Mutations in a minibinder designed against regulatory protein GemA

The target is regulatory protein GemA from Comamonadaceae, and the sequence used may represent one domain of it. The site combines an extended loop near the N terminus, a helix bearing both basic and nonpolar side chains, and neighbouring segments.

Target sequence: MNAPETVNKKPFPKVPAPSSWDATRKRELGLIHMAKAHLGLSREDYEFVIGKVTGTTKTSAADLTHPERELLLQHFKRMGFKVQAKAGAKPLDSRQHKKLRAMWYALAEVGAVERPDSAIDCDRAVEAWAKRQGNGNKVGHIDALRFADSQQLNWLIEEMKAWGQRVKARID

The binder has 83 residues, arranged as a short leading loop and two helices.

Starting sequence: SPNRPFTGDEADMYQAQYNKFPEEALQKAYAEARANVDQGGDNLSPEQQAQYEQIFKDYEEKAEDKFDDYLEEVQKEKRRAAQ

All structures and outcomes here are computed rather than measured, so real binding may differ. Each candidate is compared with the parent sequence, the best design up to that point. Target residues are labelled GemA; all others belong to the binder.

The first candidate, p.Glu64Leu, replaces a second-helix glutamate that rests against GemA His33 and hydrogen-bonds to GemA Ser60. It is predicted to bind about as well as the parent sequence and is not kept. Leucine contacts GemA Leu29 and His33, and the added nonpolar contact may offset the lost hydrogen bond.

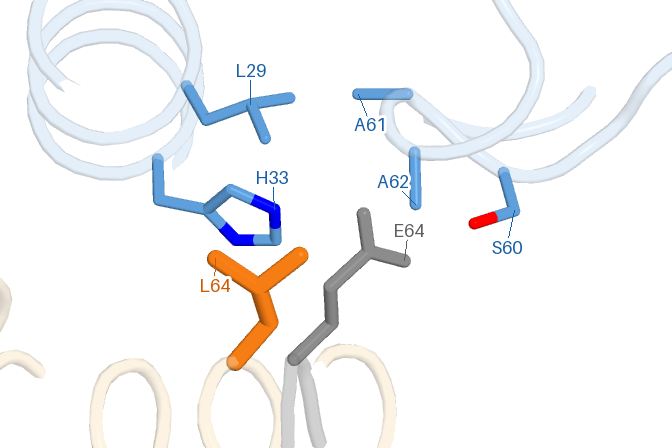
The p.Glu64Leu site beside GemA Leu29, His33 and Ser60, with the old side chain gray, the new one orange and target residues blue. These views use one predicted model apiece and draw its polar contacts as dashes; a bond that most other predictions lack is treated as absent in the text.

In the first helix, p.Tyr14Met replaces a tyrosine that only grazes GemA Met34. Predicted binding is essentially unchanged, and tyrosine stays. Methionine sits more fully against GemA Met34, but that contact apparently adds little.

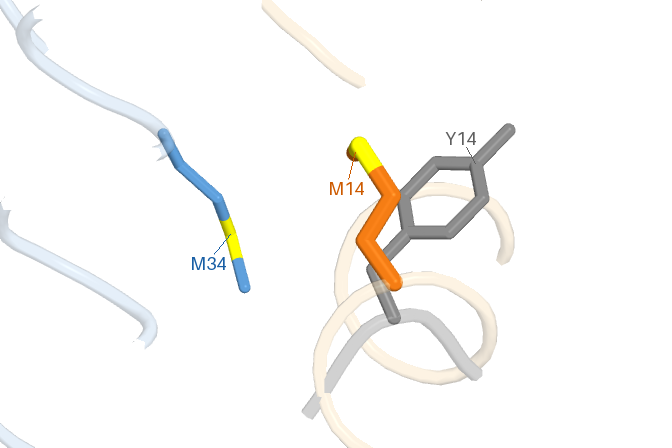
The p.Tyr14Met site with GemA Met34.

The mutation p.Leu26Ala shortens a first-helix side chain lying against GemA Pro18 and Trp21. This candidate is predicted to bind similarly and is set aside. Alanine still reaches both partners, which may explain the tolerance, although Tyr52 loses contact with GemA Val15.

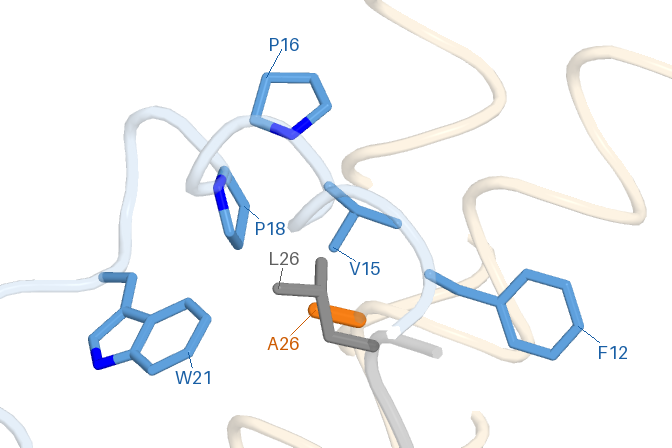
The p.Leu26Ala site with GemA Val15, Pro18 and Trp21.

With p.Pro22Ala, alanine replaces a proline that lies within the first helix and touches GemA Lys26. The candidate is predicted to bind far better and becomes the parent sequence. Alanine keeps that contact, while Arg34 now meets GemA Phe12 and Glu60 meets GemA Trp21 and Leu29; some contacts with GemA Pro18 and Lys82 disappear. Proline lacks the amide hydrogen needed for helical hydrogen bonding, so alanine probably permits a more regular helix that seats the binder better.

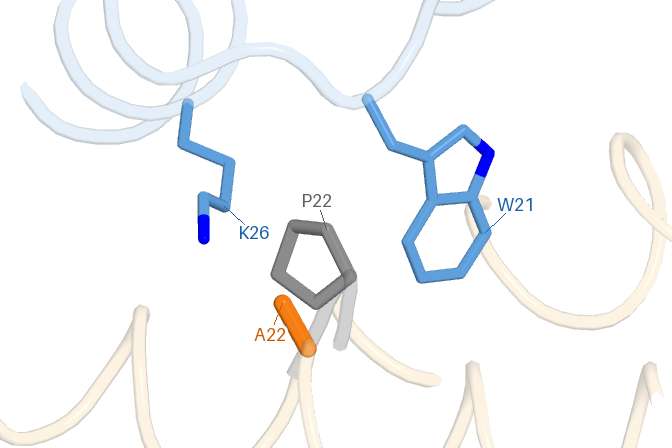
The p.Pro22Ala site with GemA Trp21 and Lys26, the old binder superposed on the new pose.

Two first-helix mutations come together in p.Glu10Pro and p.Tyr14Arg. Glu10 has no consistent target partner, while Tyr14 now lies against GemA Met34. The pair is predicted to bind far worse and is dropped. No reliable bound arrangement emerges, so new contacts cannot be described. Proline may disturb the helix, or arginine's charge may suit the nonpolar methionine poorly; the two effects cannot be separated.

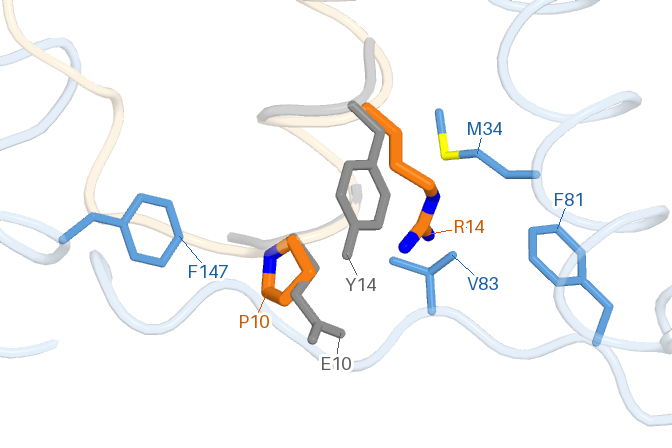
The p.Glu10Pro and p.Tyr14Arg sites with GemA Met34, Phe81, Val83 and Phe147, the variant superposed on the earlier pose.

The next candidate combines p.Arg4Ala in the leading loop with p.Asp68Thr in the second helix. Arg4 hydrogen-bonds through its backbone to GemA His38, while Asp68 hydrogen-bonds to GemA His33 and forms a salt bridge with GemA Lys36. Binding is predicted to be far worse, and neither mutation is kept. Ala4 preserves the backbone bond, but Thr68 merely brushes GemA His33, and Glu61 loses its contacts with GemA Ser60 and Ala62. Removal of the Asp68 carboxylate is the likelier cause, though it is not tested alone.

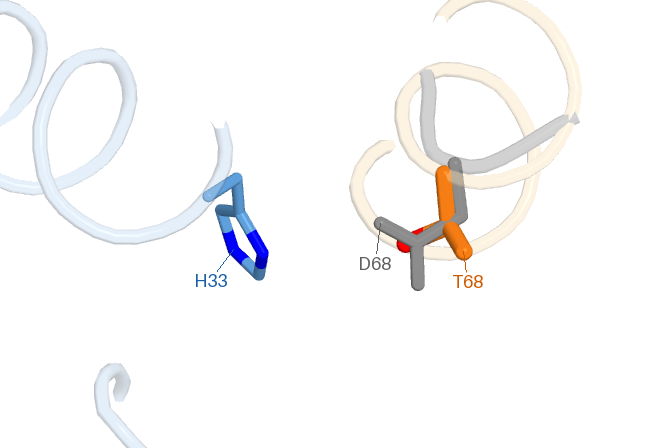
The p.Asp68Thr site with GemA His33, the old binder superposed on the new pose.

The mutation p.Asp38Phe puts an aromatic ring at a first-helix position with no regular target contact. Predicted binding stays level, so aspartate remains. The ring only skims GemA Val15, probably burying too little surface to matter.

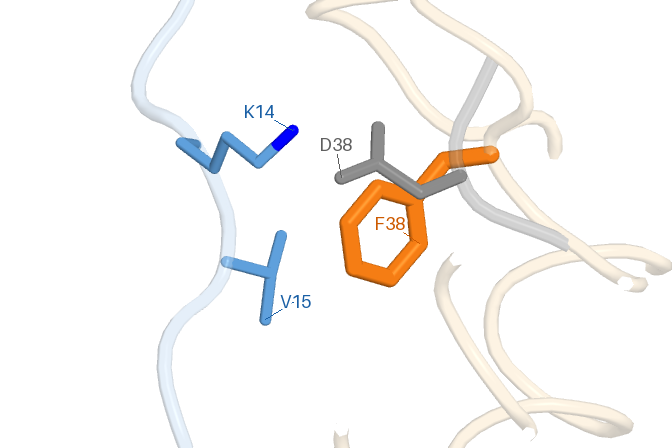
The p.Asp38Phe site with GemA Lys14 and Val15, the old binder superposed on the new pose.

In p.Arg4Thr, the residue whose backbone bonds to GemA His38 changes alone. The candidate is predicted to bind about equally well and is not adopted. The bond survives, suggesting that the arginine side chain is dispensable and further implicating position 68 in the earlier loss.

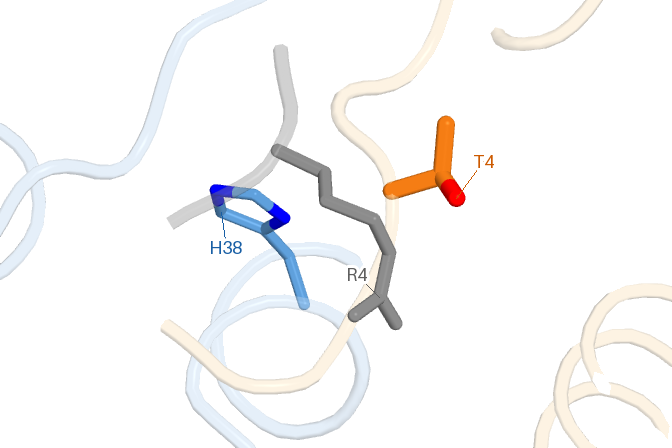
The p.Arg4Thr site with GemA His38.

The pair p.Tyr14Ala and p.Tyr30Gln removes two rings from the first helix. Tyr14 contacts GemA Met34, while Tyr30 touches GemA Val15 and hydrogen-bonds to the backbone of GemA Ala17. This candidate is predicted to bind better, and both mutations enter the parent sequence. Ala14 still meets GemA Met34, Gln30 bonds to the backbone of GemA Val15, and Phe6 gains contact with GemA Ala37. A flexible amide may suit the exposed loop backbone, and alanine favors helices, but neither mutation can be credited alone.

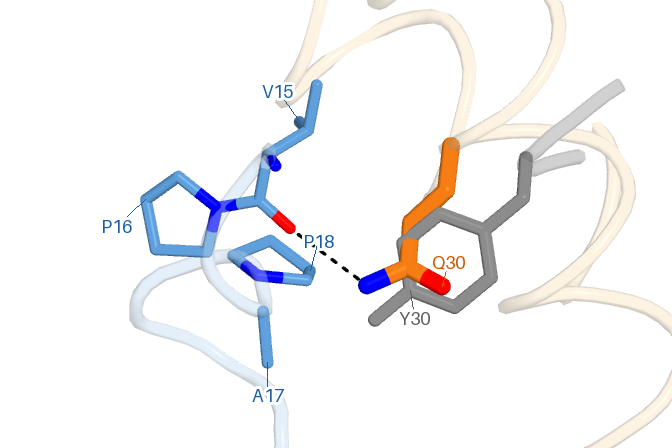
The p.Tyr30Gln site with GemA Val15, Pro16, Ala17 and Pro18.

In the second helix, p.Glu53Asp accompanies p.Glu64Gly. Glu53 touches GemA Pro18 and hydrogen-bonds to the backbone and side chain of GemA Ser19, while Glu64 now bonds to GemA His33. The candidate is predicted to bind much like the parent sequence, which stands. Both positions lose their hydrogen bonds, while Asp9 gains a salt bridge to GemA Arg146 and Met13 meets GemA Phe147. Either these gains compensate or the lost bonds matter little.

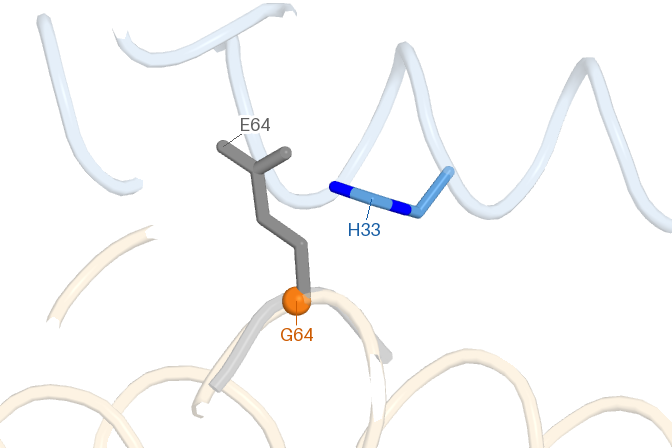
The p.Glu64Gly site with GemA His33, the old binder superposed on the new pose.

On its own, p.Glu53Asp shortens the side chain that reaches GemA Pro18 and Ser19. Predicted binding hardly moves, and glutamate is retained. Aspartate makes only glancing contact with both, and nothing is gained elsewhere, so the hydrogen bonds appear dispensable.

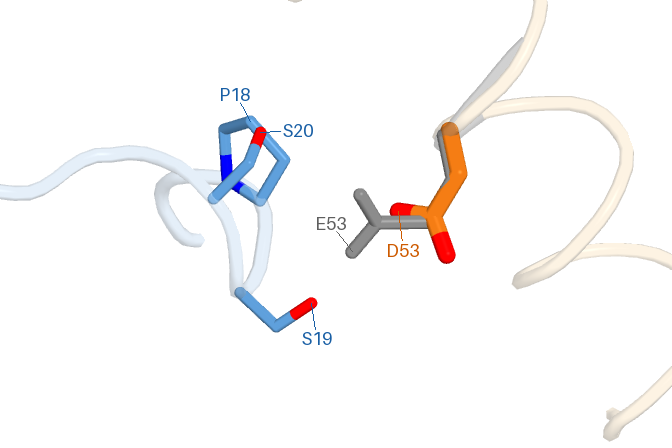
The p.Glu53Asp site with GemA Pro18, Ser19 and Ser20.

Another candidate alters both helices through p.Arg34Val and p.Phe67Leu. Arg34 lies against GemA Phe12, and Phe67 against GemA Gly30 and His33. It is predicted to bind comparably and is not carried forward. Val34 just reaches GemA Val15, while Leu67 keeps contact with GemA His33, suggesting that a smaller nonpolar side chain suffices there.

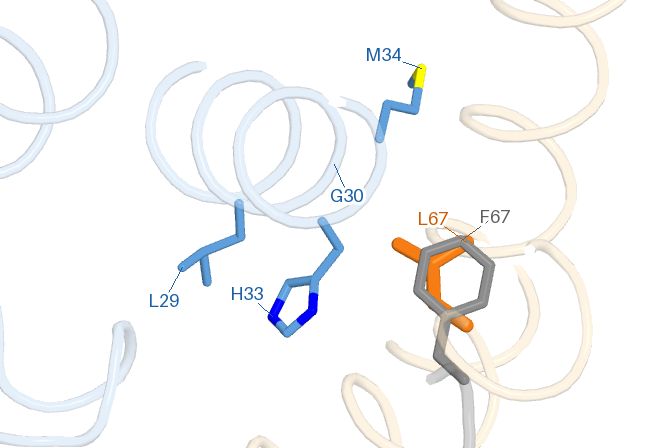
The p.Phe67Leu site with GemA Leu29, Gly30, His33 and Met34.

The mutations p.Asn3Ile and p.Gln30Leu exchange two amides for hydrocarbons. Asn3 touches GemA His38 and bonds to the backbone of GemA Ala37, as Gln30 does to that of GemA Val15. Together they yield a design predicted to bind worse, which is discarded. Ile3 makes only marginal contact, Leu30 meets GemA Phe12, and Ala22 loses contact with GemA Trp21 and Lys26. Neither new side chain can hydrogen-bond, a plausible explanation, although the share of each is unknown.

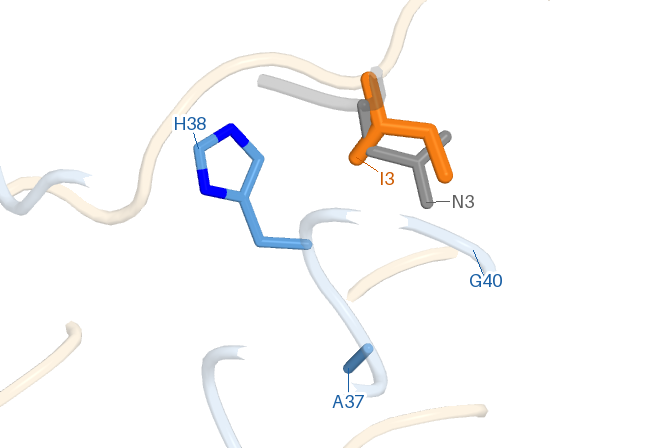
The p.Asn3Ile site with GemA Ala37, His38 and Gly40.

In the leading loop, p.Pro5Lys replaces a proline nestled against GemA His38, Lys82 and Gln84. Binding is predicted to be about the same, and proline stays. Lysine retains contact with GemA His38 and Gln84. Asn3 loses its hydrogen bond here, so that bond alone may not be essential.

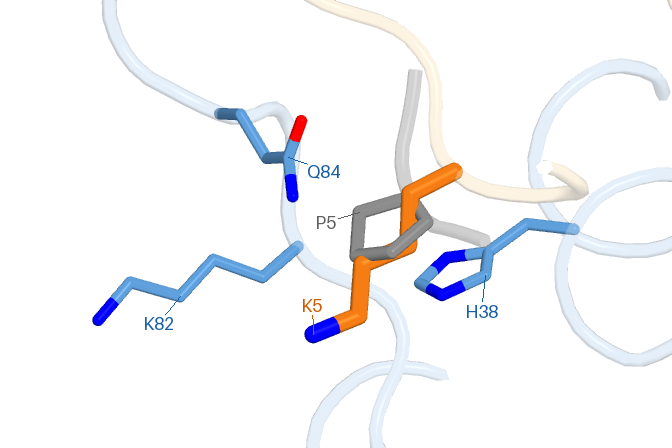
The p.Pro5Lys site with GemA His38, Lys82 and Gln84.

By itself, p.Glu64Gly removes a side chain that hydrogen-bonds to GemA His33. The candidate is predicted to bind neither appreciably better nor worse, leaving the parent sequence in place. Glycine scarcely reaches the histidine, which, together with the leucine result, suggests that this side chain contributes little.

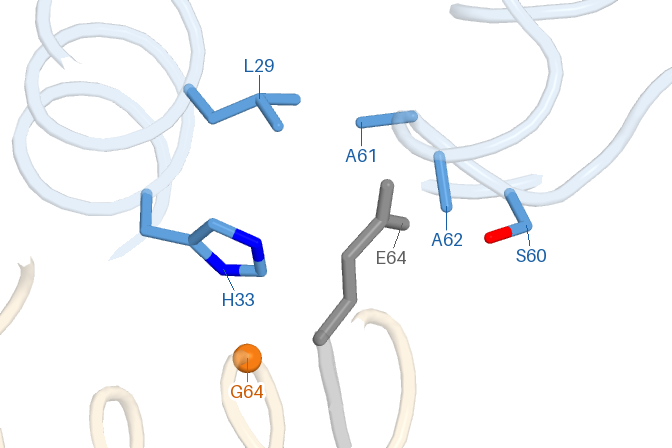
The p.Glu64Gly site with GemA Leu29, His33 and Ser60.

The best design overall carries p.Tyr14Ala, p.Pro22Ala and p.Tyr30Gln. Its interface is modelled with confidence, and it is predicted to bind far better than the starting design.

Final sequence: SPNRPFTGDEADMAQAQYNKFAEEALQKAQAEARANVDQGGDNLSPEQQAQYEQIFKDYEEKAEDKFDDYLEEVQKEKRRAAQ

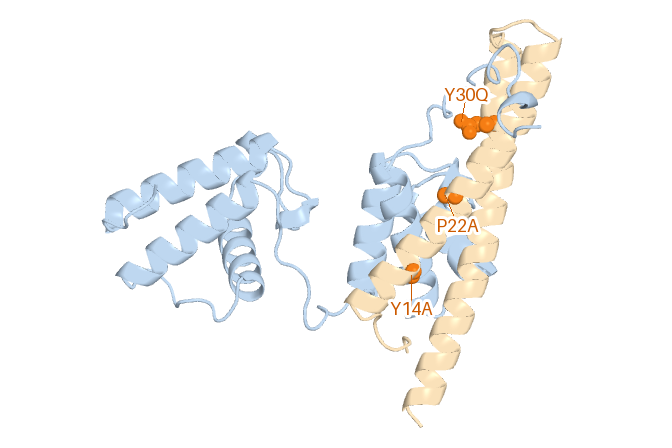
The whole final complex, with GemA pale blue, the binder pale orange and side chains that differ from the start as orange spheres.

Against GemA, the predictions most clearly favor alanine over proline at position 22, where the first helix passes GemA Trp21 and Lys26. Paired mutations also point, less directly, to aspartate at 68 beside GemA His33 and Lys36, a small residue at 14 against GemA Met34, and a hydrogen-bonding amide at 30 facing the target's loop backbone. The modelled interface further rests on nonpolar and aromatic side chains that are never varied: Phe6 and Leu71 at GemA Met34 and Ala37, Tyr18 at GemA Lys26 and Leu29, and Tyr52 and Phe56 around GemA Pro18.

Positions 4, 5, 26, 34, 38, 53, 64 and 67 each accept a substitution without a clear predicted gain or loss. The predictions favor avoiding proline in the middle of the first helix, proline at 10 combined with arginine at 14, nonpolar replacements at 3 and 30 together, and, most likely, loss of the negative charge at 68.